User: Which surface does this 65-residue minibinder cover on its target, a CheY-like receiver (annotated FOG) from Gammaproteobacteria?

Target: MTLLLIVEDNDMNADMLTRRLRRKGYEIALACDGGEAVTMAQECRPALILMDLSLPVMDGYEATRRIKESGRCDAPIIALTAHALSEDRDKALAAGCDDYETKPVNFPRLLEKIERFLAAS

Starting binder: NRRLRPFEPYYRALRRFLKALRARLERERARNEDRNSRAYEAANSAIQIVTYQAFLVEETLEAMQ

Structure prediction before any mutation:
């Protein structure tokens, strides 16, 4: 069973993503802030990370940088962003995100991206 | 859930309503360029709530099948 890490501080978004992805057969770990995300990425070694960029304490950009720079987790990171502005996309990619999706999430499109990244591994 | 089947038309109507409401809220949010403004934050919070309610309605409709 493939483990995905969801990093999301909003309970409703986390519940929705968790339930939908579990129905597709994934195991889900949940981090509620950037610090938890960094710790869990290293400890759980997920196959892919969904990273909300607007997190409390440590934002998703900083969490992404730490995960990618650590060398201890090679998982692709899909950023979740509130806007489709080019500045937000560029920041996400500069921090090391492998792709992005806007919120509210288009689940079929997100699932296609997840499947594509997992198949490439 | 077979217990809910007589309520299917109500859930379908609610799904349509929530989709329209979300679209209206998204237009409201788009009018606010400052992502830190109170107006943007209020619209964004409402969108999150409506999106989750729409998800729960969809789950219920799916369980009727």
């Amino acid at each position: 069973m493939t483990l995905l890490l969801i990093v999301e501080d909003n309970d409703m978004n986390a519940d929705m993503l968790t339930r939908r992805l579990r129905r597709k057969g994934y195991e889900i770990a949940l981090a509620c802030d950037g610090g938890e995300a960094v710790t869990m990425a290293q400890e759980c070694r997920p196959a892919l990370i969904l990273m909300d960029l607007s997190l409390p304490v440590m934002d998703g950009y900083e969490a992404t940088r730490r995960i990618k720079e650590s060398g201890r987790c090679d998982a692709p990171i899909i950023a979740l962003t509130a806007h489709a502005l080019s500045e937000d996309r560029d920041k996400a990619l500069a921090a090391g995100c492998d792709d992005y999706e806007t919120k509210p999430v288009n689940f079929p499109r997100l699932l296609e991206k997840i499947e594509r990244f997992l198949a490439a591994s | 859930n077979r217990r809910l089947r007589p309520f299917e038309p109500y859930y379908r109507a609610l799904r349509r309503f929530l989709k329209a409401l979300r679209a209206r809220l998204e237009r409201e949010r788009a009018r606010n360029e400052d992502r830190n403004s109170r107006a943007y934050e209020a619209a964004n919070s409402a969108i999150q709530i409506v999106t989750y309610q729409a998800f729960l309605v969809e789950e219920t409709l799916e369980a009727m099948q």

Reply: Mainly through its second helix, the binder covers a helical face bearing the target's M12, D15, M16, R19, R20 and R23, and it reaches the target's loop residues L85 and P104. All structures and binding effects here are computed rather than measured.

User: Y40F: keep or toss, binding-wise?

Reply: Either; predicted binding is about the same. The binder's Y40, on helix 2, has no stable contact with the target, and without the hydroxyl the ring only grazes the target's H83. The starting design remains the current lead.

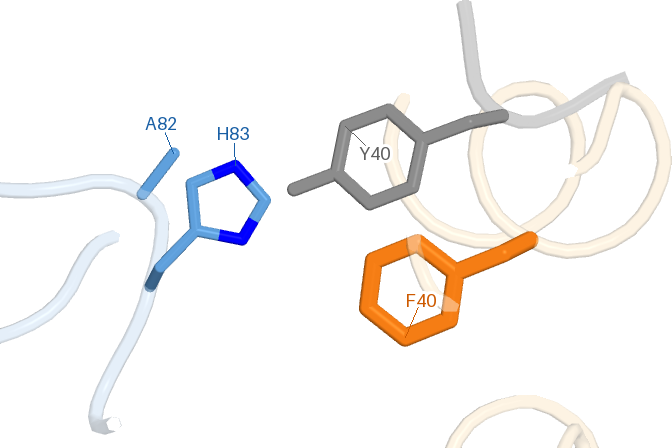
Y40F near the target's A82 and H83, with the old side chain gray, the new one orange and target residues blue. Throughout, dashed lines are the polar contacts of just the one model drawn; the discussion ignores those that don't recur across predictions.

User: I only have budget for variants that improve binding. Does R29E/E59K qualify?

Reply: It doesn't; predicted binding goes down. The binder's R29, on helix 1, brushes the target's K103 and P104, while E59, on helix 2, forms salt bridges with the target's R19 and R23. The variant cannot be placed reliably. A lysine facing two arginines is plausibly repelled, but either charge reversal could contribute.

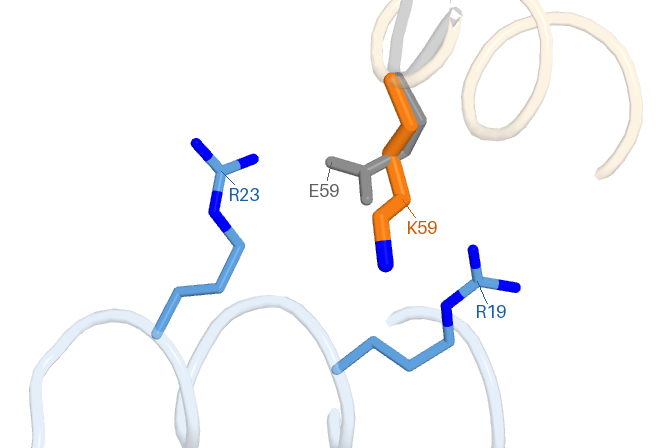
E59K overlaid on the earlier pose, beside the target's R19 and R23.

User: Does Y52S/F55Q weaken or strengthen the association with the target?

Reply: It is predicted to weaken it. Both rings sit on binder helix 2. Y52 lies against the target's M12, D15 and M16 and hydrogen-bonds to D15, while F55 rests on M16, R19 and R20. No dependable pose emerges, but smaller polar side chains probably give up much of that packing.

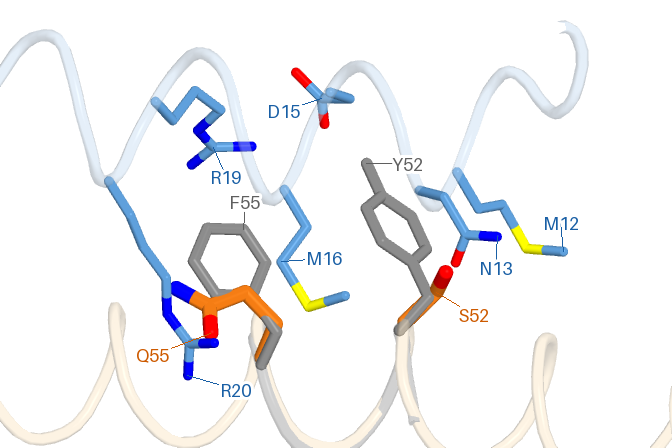
Y52S/F55Q on the earlier pose, with the target's M12, N13, D15, M16, R19 and R20.

User: Suppose F55Y/E62D were introduced. What would happen to binding?

Reply: It is expected to weaken. F55Y adds a hydroxyl to the ring lying on the target's M16, R19 and R20, and E62D shortens the helix 2 acid that pairs with the target's R23. The new contacts are uncertain, and this variant alone cannot separate the two effects.

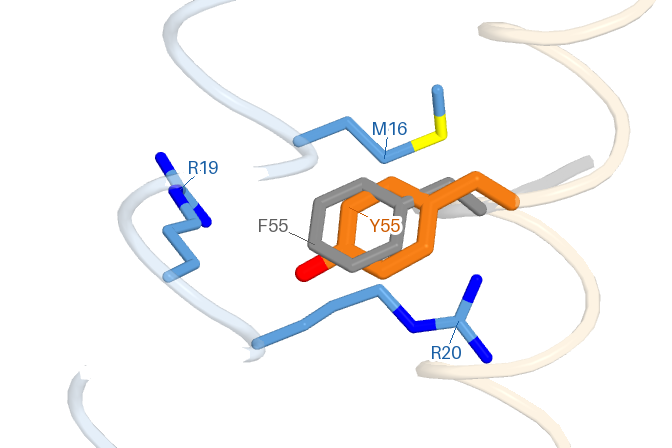
F55Y beside the target's M16, R19 and R20.

User: Could R22F give the binder a tighter hold?

Reply: No, the modelled hold stays similar, so the mutation is left out. R22, on binder helix 1, only skims the target's P104, so there may be little to lose. The variant's pose is doubtful, however, and the ring's contacts are unknown.

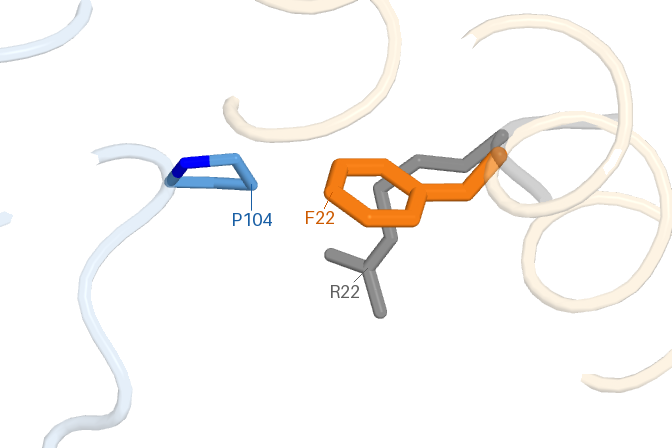
R22F superimposed on the earlier pose, near the target's P104.

User: Does E62D alone weaken or strengthen the binder's grip?

Reply: Neither; the computed grip is essentially unchanged. Aspartate keeps the salt bridge to the target's R23, although the binder's E59 loses its bridge to R19. This suggests that F55Y/E62D suffers from the tyrosine, or from the combination. The current lead keeps E62.

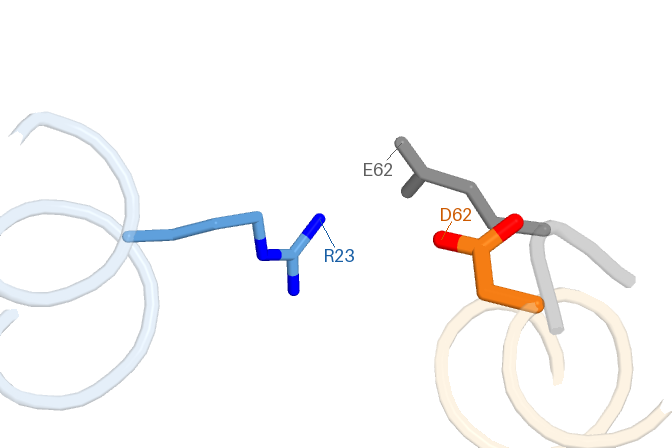
E62D beside the target's R23.

User: Is I47M/Y52W one to keep or toss?

Reply: Either; predicted binding hardly moves, and neither mutation is carried forward. On binder helix 2, M47 meets the target's P104 as isoleucine does. W52 retains the target's M12 but loses D15 and M16. The binder also shifts: its R22 hydrogen-bonds to the target's P104 backbone and leans on N106, and its R29 hydrogen-bonds to the target's T102. Those gains may offset the losses.

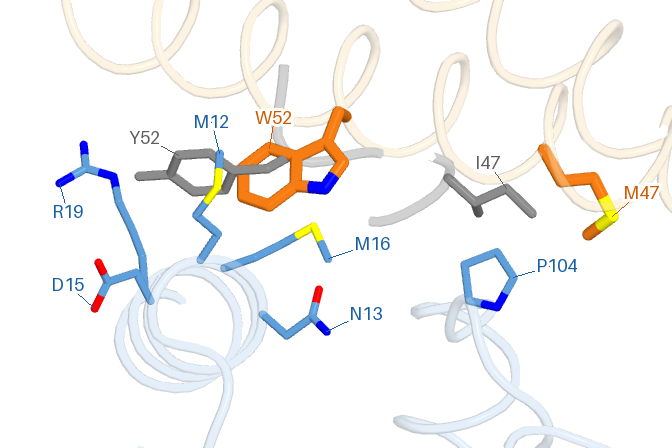
I47M/Y52W with the target's M12, N13, D15, M16, R19 and P104.

User: Does R35K/Q48G earn a place in my budget?

Reply: It doesn't; computed binding drops. The binder's loop residue R35 rests against the target's L85, and Q48, on helix 2, lightly touches the target's N13. The variant has no trustworthy pose. Glycine removes a side chain and tends to destabilize helices, and lysine may cover L85 less well.

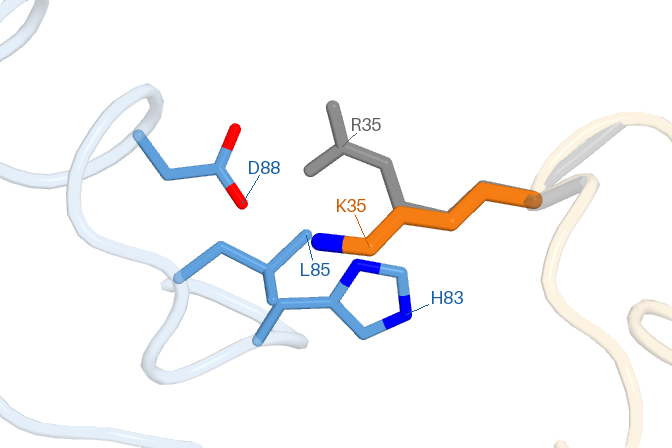
R35K overlaid on the earlier pose, with the target's H83, L85 and D88.

User: Does Y40W weaken or strengthen the association?

Reply: It strengthens it in the prediction. Where tyrosine finds no lasting partner, tryptophan packs against the target's A82. Its larger ring probably spans a gap that tyrosine and phenylalanine cannot fill. The binder's R22 and E26 also settle against the target's P104. This variant becomes the current lead.

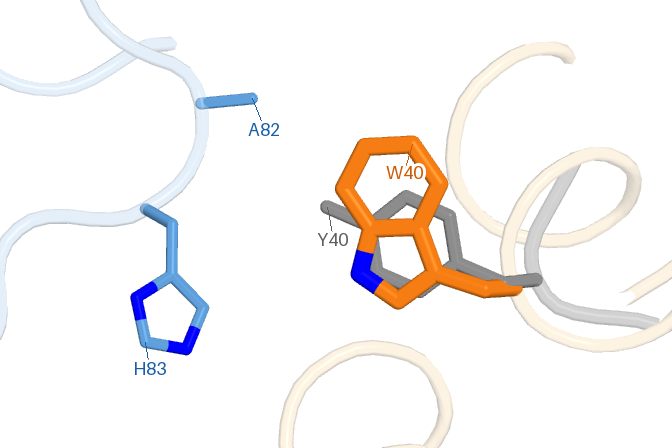
Y40W beside the target's A82 and H83.

User: Suppose R22S/Y52Q were added to that lead. What would happen?

Reply: Predicted binding would weaken greatly. In the current lead, R22 contacts the target's P104, and Y52 covers M12, D15 and M16. The variant's placement is unresolved. Glutamine can hydrogen-bond but lacks a broad ring, and serine has little reach, so lost packing at either site is plausible.

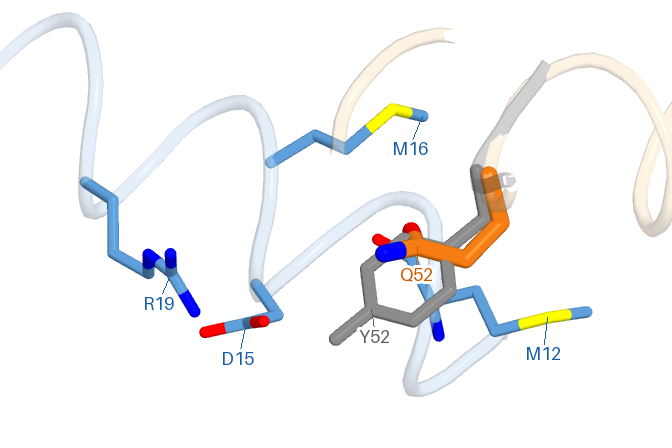
Y52Q on the earlier pose, with the target's M12, D15, M16 and R19.

User: Could F55S tighten the hold?

Reply: No, the modelled hold is far looser. The binder's F55 lies across the target's M16, R19 and R20, and arginines offer hydrocarbon stems as well as charged tips. Serine is probably too small and polar to cover that surface. Although no reliable pose emerges, this single mutation ties the loss to position 55.

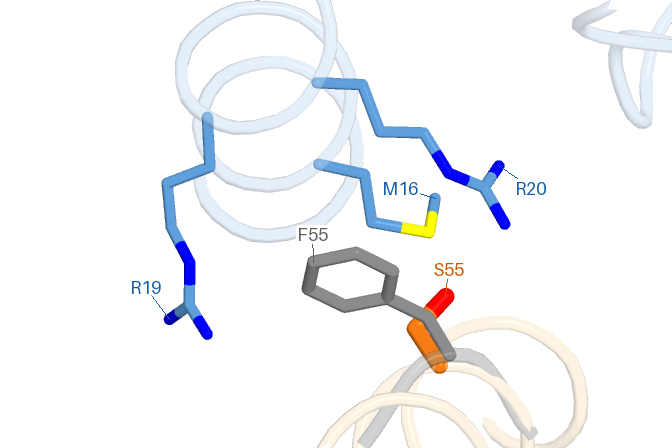
F55S superimposed on the earlier pose, with the target's M16, R19 and R20.

User: Would you say R22L/Q48I weakens or strengthens the grip?

Reply: It sharply weakens the predicted grip. In the current lead, Q48 hydrogen-bonds to the target's N10 and N13, which isoleucine's side chain cannot do. That is a likely cost, but the binder's R22 contact with the target's P104 is also at stake, and the new arrangement is uncertain.

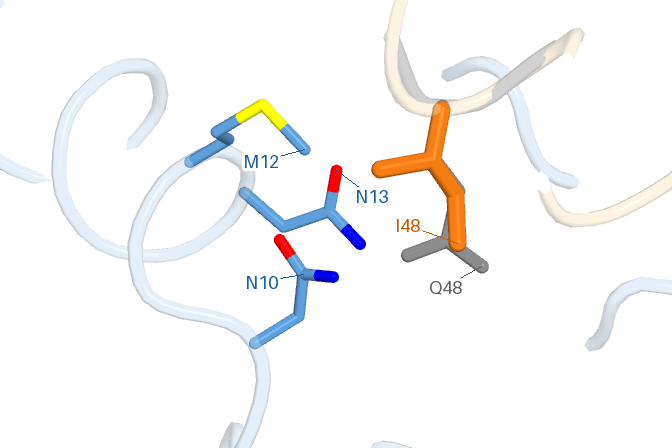
Q48I on the earlier pose, near the target's N10, M12 and N13.

User: I47S/E59K: keep or toss?

Reply: Toss; computed binding is much worse. Serine replaces the hydrophobic side chain resting on the target's P104, and lysine replaces the acid paired with the target's R19 and R23. The complex cannot be modelled with confidence. Both variants containing E59K lose ground, consistent with repulsion, though neither isolates it.

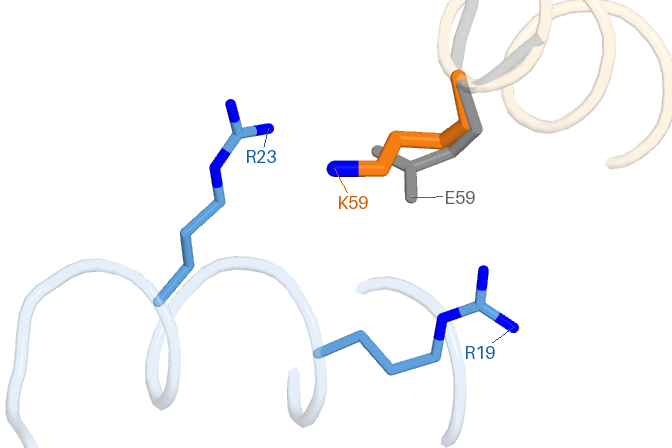
E59K laid over the earlier pose, with the target's R19 and R23.

User: With my budget limited to improvements, does Y10A/D34R qualify?

Reply: It qualifies; predicted binding goes up greatly. In the binder's loop, D34 has no steady partner, whereas R34 lies against the target's L85 and forms a salt bridge with E87. The binder's neighboring E33 gains a hydrogen bond to the target's H83 and packing with L85, despite approaching the like-charged D88.

A long, positive side chain plausibly suits this acidic patch. Position 10, on binder helix 1, has no stable target contact before or after, but an indirect contribution is possible. Both mutations join the current lead.

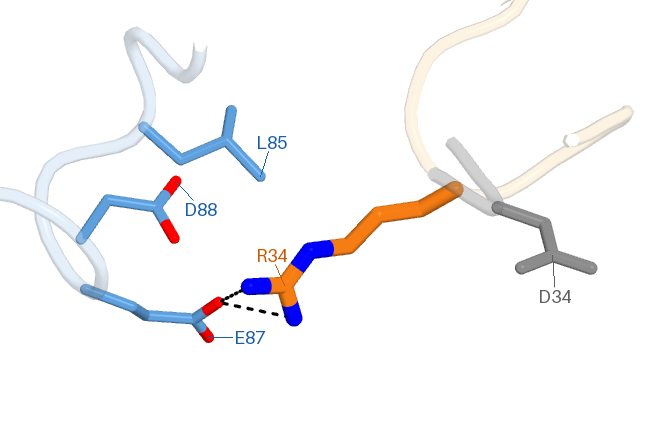
D34R beside the target's L85, E87 and D88.

User: Does Y52A strengthen or weaken the association?

Reply: It is predicted to weaken it severely. Alanine removes both the ring covering the target's M12, D15 and M16 and the hydroxyl bonded to D15, and no clear pose remains. The added loop contacts apparently cannot make up for this. Since tryptophan is tolerated alongside I47M, aromatic bulk may matter more than the hydrogen bond.

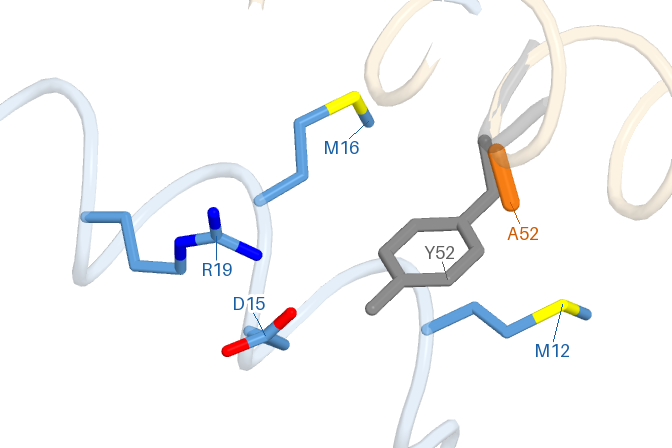
Y52A overlaid on the earlier pose, with the target's M12, D15, M16 and R19.

User: What would happen to binding if R22I/E26I were introduced?

Reply: It is expected to improve, making this the current lead. Both original helix 1 residues pack against the target's P104. I26 keeps that contact, while I22 only brushes it. Nonpolar side chains may suit the proline ring better than charged ones, but the contacts alone don't explain the gain or show which mutation supplies it.

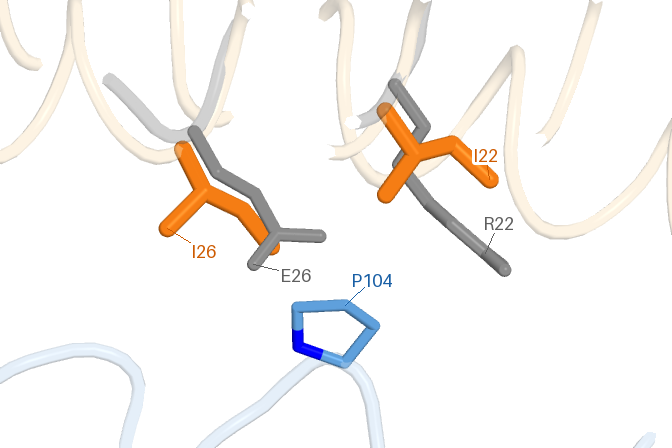
R22I/E26I beside the target's P104.

User: Could R29I give a tighter hold?

Reply: No, the computed hold is much looser. In the current lead, R29 rests on the target's A82 and hydrogen-bonds to the backbone of K103. Isoleucine maintains no target contact. The binder's E33 also loses its bond to the target's H83, and R34 its salt bridge to E87, so R29 may help position the binder's loop.

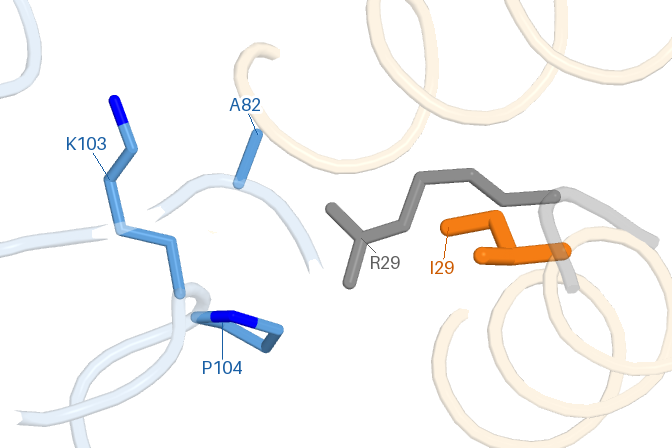
R29I with the target's A82, K103 and P104.

User: Does E33L weaken or strengthen the grip?

Reply: It weakens the predicted grip, so E33 stays. Leucine preserves packing with the target's L85 and removes the like charge near D88, but gives up the hydrogen bond to H83. That bond seems to be worth more than relief from the repulsion.

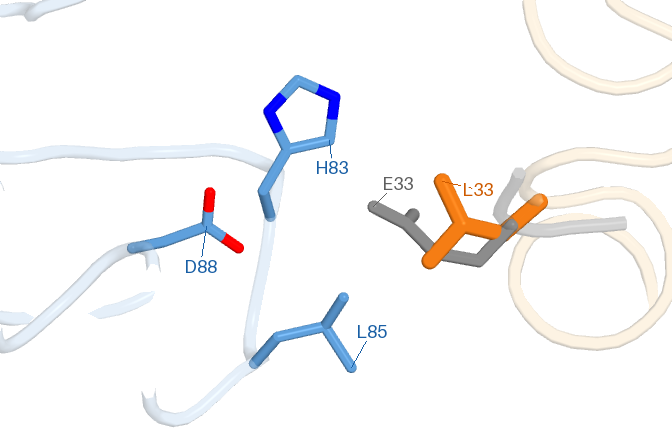
E33L beside the target's H83, L85 and D88.

User: Which design ranks best overall?

Reply: The one carrying Y10A/R22I/E26I/D34R/Y40W. It is predicted to bind far better than the start, with a confidently modelled interface.

Its sequence: NRRLRPFEPAYRALRRFLKALIARLIRERARNERRNSRAWEAANSAIQIVTYQAFLVEETLEAMQ

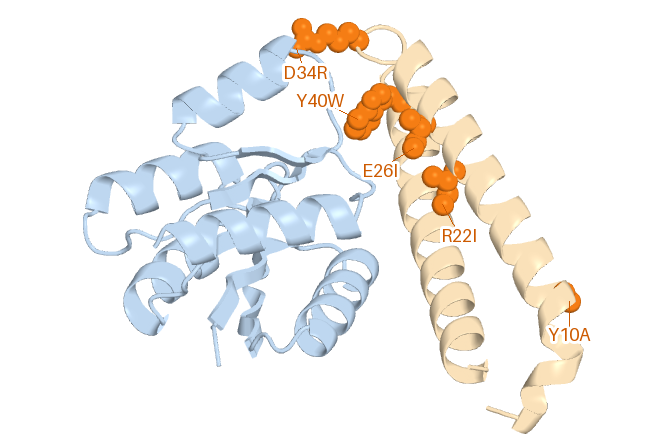
The whole final complex, with the target pale blue, the binder pale orange and side chains that differ from the start as orange spheres.

User: What does this target want from a binder?

Reply: Along the target's helical face, the predictions favor aromatic rings at binder positions 52 and 55, covering the target's M12, M16 and nearby arginines. Shrinking either is very costly, and phenylalanine looks safer than tyrosine at 55. They also favor a hydrogen-bonding Q48 facing the target's N10 and N13, a hydrophobic residue at 47 against P104, and an acid at 59 facing R19 and R23, though that evidence comes from paired mutations. Either acid serves at binder position 62.

Around the target's loops, the predictions favor a large ring at binder position 40 against A82, and the isoleucine pair at 22 and 26 near P104. Arginine at binder position 34, seen only together with Y10A, complements the target's E87 and D88. Hydrophobic swaps are best avoided where the binder makes polar links: its R29 to the target's K103 backbone, its E33 to H83, and probably its Q48 to the two asparagines.